Researcher: How does a small helical binder hold on to a surface where leucines and alanines lie among acidic side chains and a histidine? The target is an ArsR family DNA-binding transcriptional regulator from Actinomycetes.

Target sequence: MPMTTPKADPALQRGAALFHGLADRNRLAIVRQLSAGERRVVDLTNTLGLAQGTVSGHLACLRDCGLVVGRPEGRQMFYSIAHPELMDLLAAAEQLLGLTGEAVEICPRYGPVDTHPHPQTETIPTTTEEVAP

Starting binder: SSSSSSSSKARRIRKILRGQRKLSRAFESLAASILERAAEAAEREDEEEAERRAEKAINWALGLYEYVMERANEALARLRSSS

In silico complex, binder last:
């Protein structure tokens, strides 16, 4: 996946931190989901609307950094957070952003994928796949 | 809704400053945990690889930290200039 696209847009150039935030938004979203419990790649792609390769790439990076661990079980891989302290960082960030008037842009919600009535696409975070022996 | 140039601003500024300290402590705690795991991994793996891995994790967390701190600093500046 060629990521040599220039980031020379004036808005992106002003914010190297914003650029990192944009590049890390998918990663943050994945971490948020994992903080609520173990997830497979398919669970994350369904919830986040991201391509499987994108999710797998971020998980590989997070795992290579030691922020996420993978636990093989049968033919499945279940991912989870390796450092509880990461959740403290995310919570502190969310609280501070709330004080500035920017509600949860980087960590929208910890809870289940919205309490909206879903058509069973994502209501079972720790379901069928984890039960496989 | 009444005076926006009085104790309401001061209270909000103090809350933001308190939030910044909390964020800093959370970042320090995470960084310490990352470095501790890296030291353990260095005993079993290439020390340079373990350090590179830890640097990546810390840089990611630092990016989040800097983003949030910048938003907080902008809010502080607005509160001080809106009198």
């Amino acid at each position: 996946m060629p990521m040599t696209t220039p980031k020379a847009d004036p808005a992106l150039q002003r914010g190297a931190a914003l650029f990192h935030g944009l590049a890390d938004r998918n990663r943050l979203a994945i971490v948020r989901q994992l903080s609520a419990g173990e997830r497979r790649v398919v669970d994350l792609t369904n919830t986040l609307g991201l391509a499987q390769g994108t999710v797998s790439g971020h998980l590989a990076c997070l795992r290579d950094c030691g922020l996420v661990v993978g636990r093989p079980e049968g033919r499945q891989m279940f991912y989870s957070i390796a450092h509880p302290e990461l959740m403290d960082l995310l919570a502190a960030a969310e609280q501070l952003l709330g004080l500035t008037g920017e509600a949860v842009e980087i960590c929208p919600r910890y809870g289940p994928v919205d309490t909206h009535p879903h058509p069973q696409t994502e209501t079972i975070p720790t379901t069928t796949e984890e039960v496989a022996p | 809704s009444s005076s926006s140039s009085s104790s309401s601003k001061a209270r909000r500024i103090r809350k933001i400053l308190r939030g910044q300290r909390k964020l800093s402590r959370a970042f320090e705690s995470l960084a310490a945990s990352i470095l501790e795991r890296a030291a353990e991994a260095a005993e079993r793996e290439d020390e340079e690889e373990a350090e590179r891995r830890a640097e990546k994790a810390i840089n990611w967390a630092l990016g989040l930290y800097e983003y949030v701190m910048e938003r907080a600093n902008e809010a502080l500046a607005r509160l001080r200039s809106s009198s």

Modeller: It has to cover the greasy patches without stranding polar groups away from water. The structures and outcomes here are all computed, and none is measured.

Researcher: Each variant is compared with the best design so far, initially the starting binder. What does K15R+L23Q do in its first helix?

Modeller: The modelled interface deteriorates sharply, with no reliable placement of the binder. Originally K15 lies against target L99, and L23 nestles among target L89, A92, A93 and L96. Burying a polar amide there is the likelier problem, though the edits are not separated.

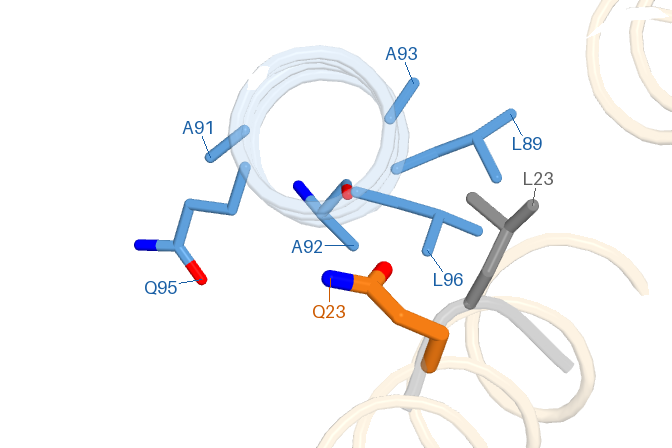
L23Q overlaid on the earlier pose near target L89, A92, A93 and L96, with the old side chain gray, the new one orange and target residues blue. Only one of the repeated predictions is pictured each time, with dashes for its possible hydrogen bonds; the description keeps to bonds found in a majority of the models.

Researcher: And K56Y+A75N, in the second helix?

Modeller: The modelled interface holds level. Tyrosine keeps the contact with target C65 but gives up lysine's salt bridge to target D64. N75 stays against target T100 and adds a hydrogen bond to its backbone. The loss and gain may cancel, or both may be minor.

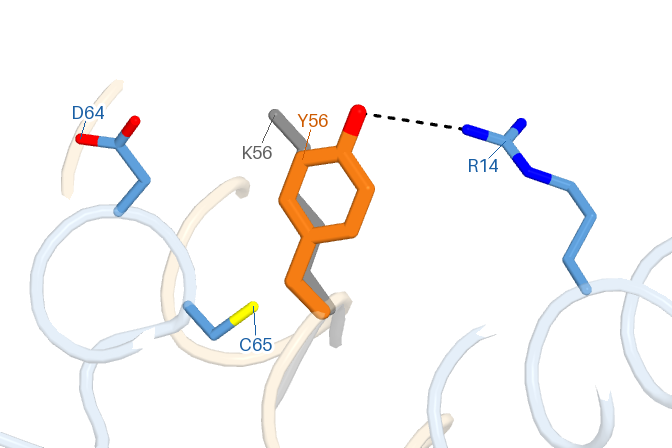
K56Y beside target D64 and C65, with the old binder overlaid on the new pose.

Researcher: What about I16V+L23F, in the first helix?

Modeller: Predicted binding is about the same. Valine, like isoleucine, only grazes target L96 and L99. Phenylalanine meets the same target residues as L23, suggesting that this patch accepts a larger side chain if it is hydrophobic.

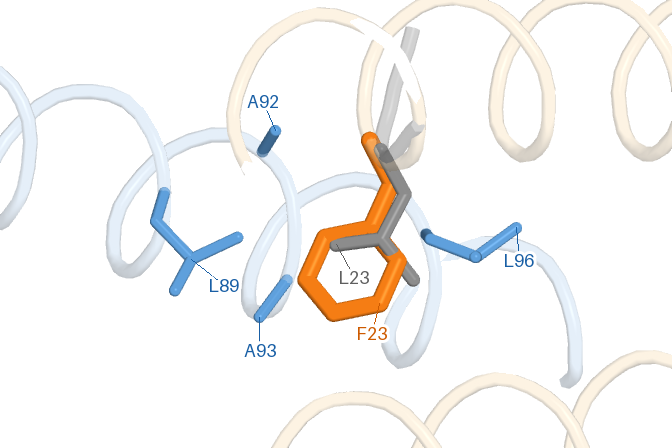
L23F among target L89, A92, A93 and L96.

Researcher: How does R12M+A26W fare, on the same helix?

Modeller: It is neither a better nor a poorer predicted binder. M12 trades a hydrogen bond to the target's L99 backbone for nonpolar contact with that residue. Tryptophan rests on target D88 and L89 as alanine does, its bulk finding no new partner.

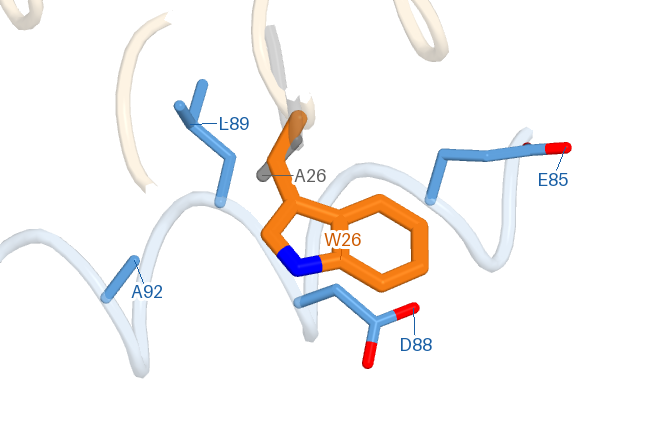
A26W near target D88 and L89, with the old binder overlaid on the new pose.

Researcher: What happens with R53Y+L64R, in the second helix?

Modeller: This is a far poorer predicted binder, with no trustworthy pose. Beforehand, R53 only skims target D64, C65 and G66, while L64 touches target L89. A charge forced among the target's leucines is the more plausible cause.

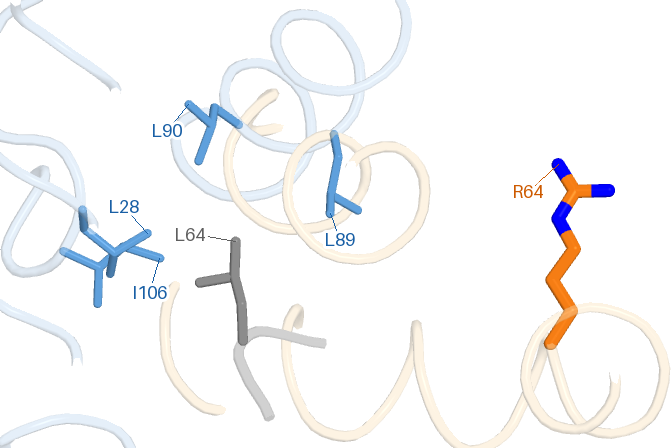
L64R overlaid on the earlier pose near target L28, L89 and L90.

Researcher: And Q20Y+A61L, one edit on each helix?

Modeller: Little changes in the modelled interface. Tyrosine takes over glutamine's contact with target L96. A61 is just within reach of target L89, whereas leucine settles against target L67, but that nonpolar contact brings no evident gain.

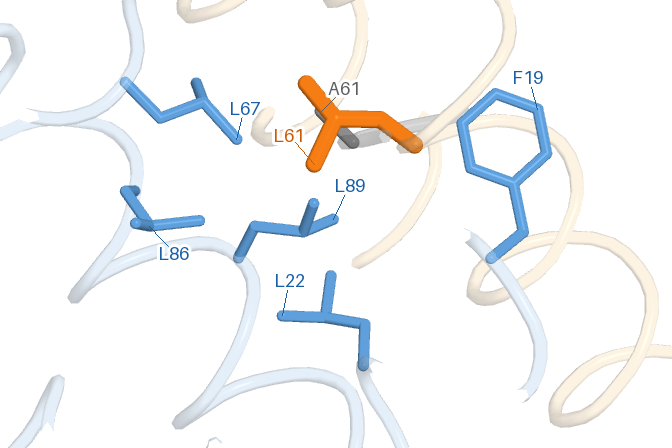
A61L near target L22, L67, L86 and L89.

Researcher: What does L30R+I34Q do to the first helix's contacts?

Modeller: The modelled interface deteriorates severely, and no dependable pose emerges. L30 normally sits against target H83, E85 and L86, with I34 also covering H83. Arginine might seem a match for E85, but losing this nonpolar cover probably outweighs any attraction.

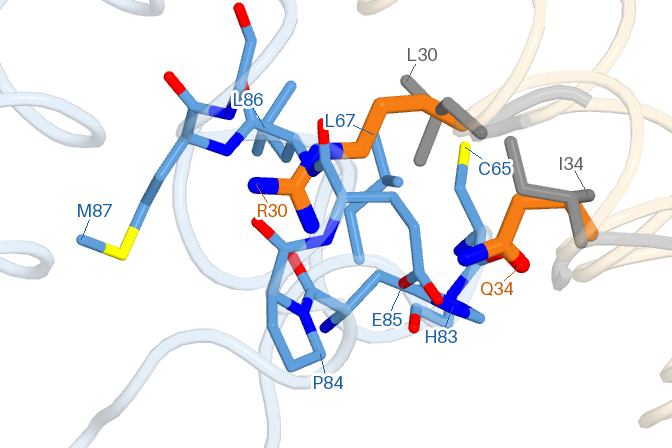
L30R and I34Q overlaid on the earlier pose near target H83, E85 and L86.

Researcher: How about A26E+S29R, just along that helix?

Modeller: Predicted binding stays roughly where it is. E26 retains alanine's contacts with target D88 and L89, but sets its negative charge beside D88. R29 only brushes target E85 and D88, much as serine brushes E85. Nearby water may soften both charges.

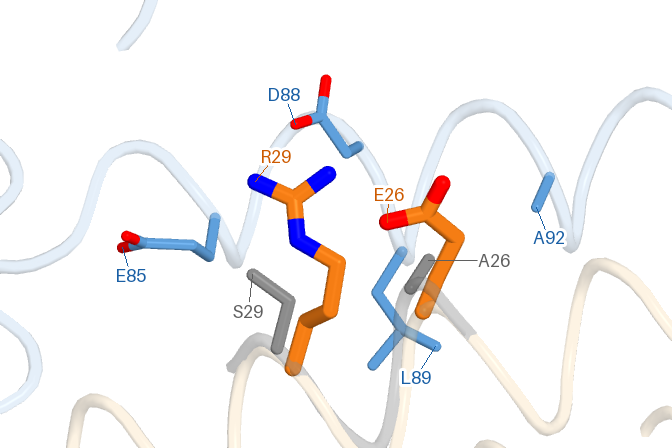
A26E and S29R near target E85, D88 and L89.

Researcher: What comes of E49Y+A57W, in the second helix?

Modeller: The variant is a poorer predicted binder. Unlike E49, which has no steady partner, tyrosine hydrogen-bonds to target D64. W57 keeps alanine's contacts with target C65 and L67, reaches target L62 and bonds to the C65 backbone. However, binder W60 loses target L67, so the added ring may be crowding its neighbour.

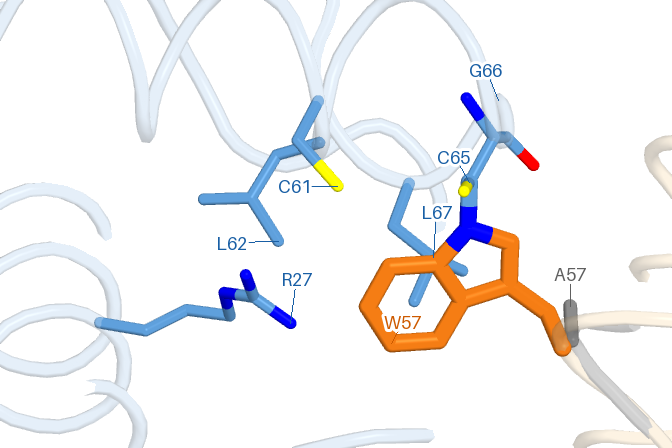
A57W near target L62, C65 and L67, with the old binder overlaid on the new pose.

Researcher: And I34L+A57V, which touches both helices?

Modeller: The modelled interface deteriorates. L34 still meets target H83, and V57 still meets target C65 and L67. Yet binder W60 again loses L67, and binder R37 loses its hydrogen bond to the target's A82 backbone. Either change of shape could be responsible.

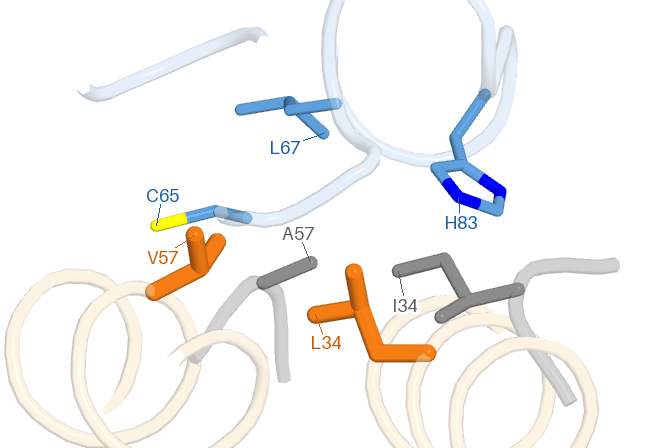
A57V and I34L near target C65, L67 and H83.

Researcher: What about F27V+K56F, also across both helices?

Modeller: It comes out about even as a predicted binder. Valine sits more closely against target L89 than F27 does. F56 keeps target C65 and drops the salt bridge to target D64, which again seems dispensable.

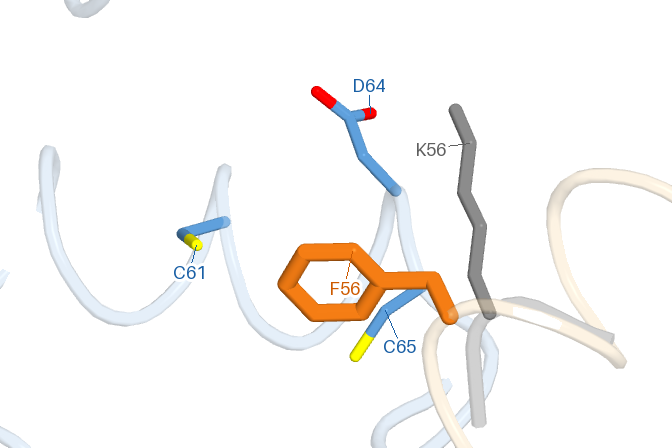
K56F beside target C61, D64 and C65.

Researcher: How does the second helix take A57Y+R71Y?

Modeller: The result is a poorer predicted binder. Y57 adds target G66 and H83 to alanine's contacts, while Y71 keeps target L97 but loses arginine's contact with target E102. Every enlargement at 57 has accompanied a decline, hinting at limited room, though each comes with another edit.

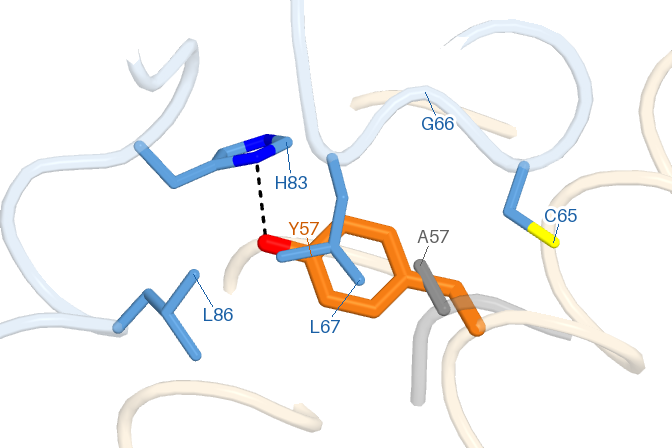
A57Y near target C65, G66, L67 and H83.

Researcher: What does G63S+R78M do, on the same helix?

Modeller: The modelled interface improves, and this becomes the best design so far. Neither position has a steady target contact before or after, so contacts do not explain it. Replacing flexible glycine might steady the helix, but that is conjecture.

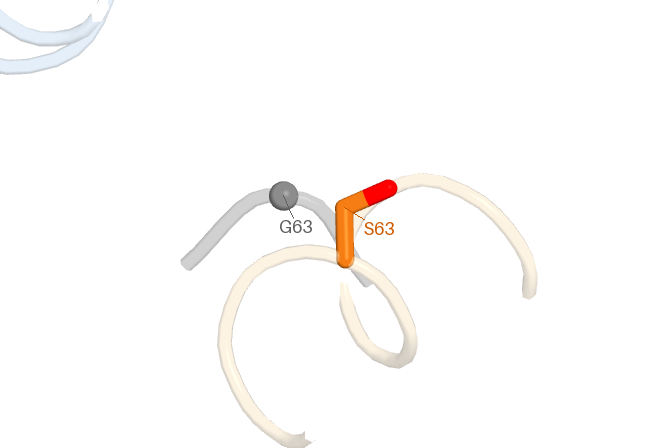
G63S, with no target residue close enough to be drawn.

Researcher: With those edits kept, what about A57G+L64I, also in the second helix?

Modeller: It is a better predicted binder, and both edits carry forward. Glycine gives up target L67 and only grazes target C65. Isoleucine leaves target L89 for light contact with target L90 and A93. Meanwhile binder L30 gains L89, binder R53 settles against target G66, and binder E49 comes near the like-charged target D64. The helices may seat more snugly, but neither edit can take the credit alone.

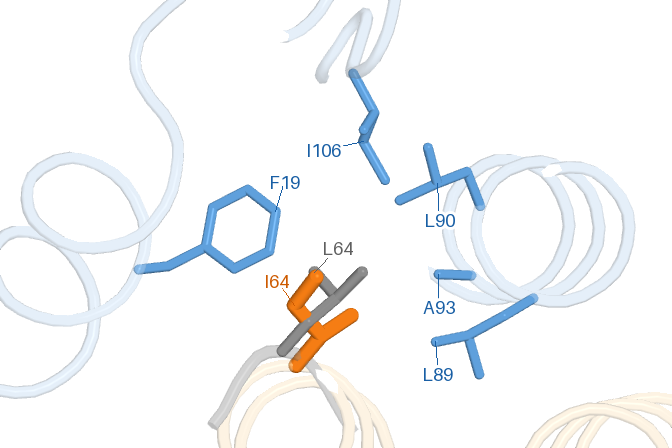
L64I near target L89, L90 and A93.

Researcher: And S8R+R53T on that design?

Modeller: The modelled interface is essentially unchanged. Position 8, in the first helix, has no steady partner either way. In the second, threonine keeps only target C65 from arginine's contacts with D64, C65 and G66. Binder E49 is no longer close to D64, which may compensate.

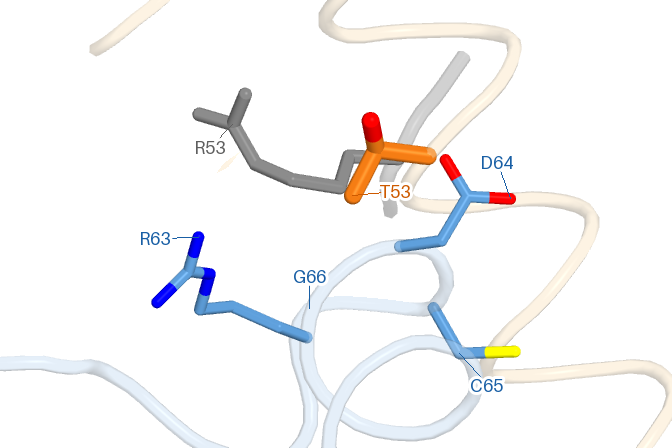
R53T beside target D64, C65 and G66.

Researcher: What happens with I16M+K22P, in the first helix?

Modeller: The modelled interface deteriorates drastically, leaving no credible pose. In the best design so far, I16 touches target L99, while K22 lies on target A92 and hydrogen-bonds to target Q95. Proline cannot make that bond and tends to break helices, so it is the stronger suspect.

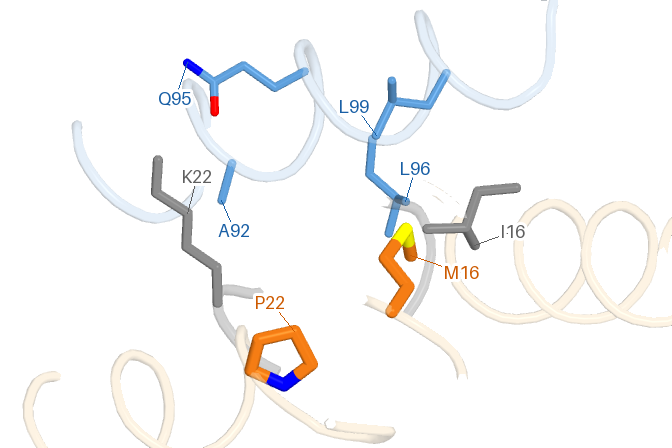
K22P and I16M overlaid on the earlier pose near target A92, Q95, L96 and L99.

Researcher: How does S63N+A75F fare, in the second helix?

Modeller: Predicted binding hardly moves. S63 by now touches target L22, a contact asparagine lacks. F75 meets target T100 as alanine does, and binder G57 gains a backbone hydrogen bond with target C65, with no net benefit.

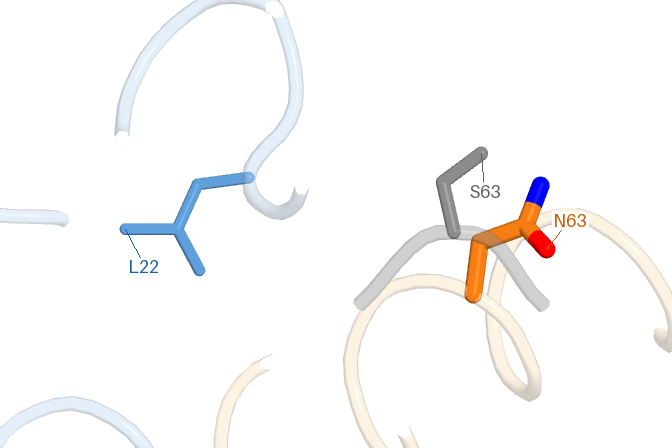
S63N near target L22.

Researcher: Which design is best overall?

Modeller: The one carrying A57G+G63S+L64I+R78M, a better predicted binder than the start, with a confidently modelled interface.

Final binder: SSSSSSSSKARRIRKILRGQRKLSRAFESLAASILERAAEAAEREDEEEAERRAEKGINWALSIYEYVMERANEALAMLRSSS

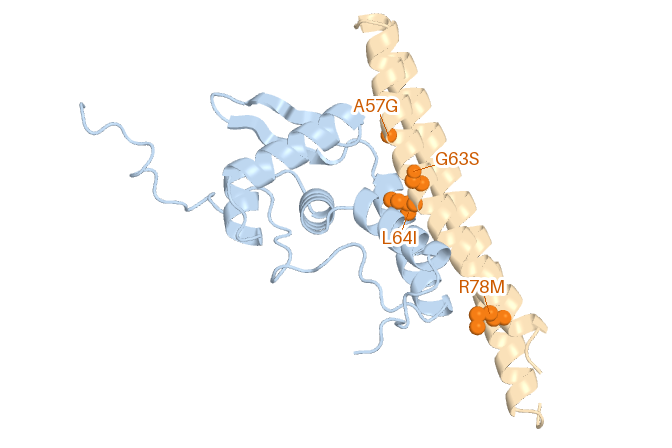
The final complex, with the target pale blue, the binder pale orange and side chains that differ from the start as orange spheres.

Researcher: What does this target want from a binder?

Modeller: The predictions favor unbroken helices with a nonpolar face. That means leucine or phenylalanine at binder 23, by target A92 and A93, and hydrophobic residues at 30 and 34, over target H83. Binder W60 lies against target L28, L67 and L86, and binder V68 against target A93, L96 and L97, though neither is varied. Binder K22, S33 and R37 supply hydrogen bonds alongside.

The best design pairs glycine at 57 with isoleucine at 64 and includes S63 and M78, while binder positions 26, 56 and 75 tolerate varied side chains. Since edits come in pairs, the cautions are inferences: avoid polar or charged groups at 23, 30 and 64, proline at 22, and bulk at 57, even when it adds contacts.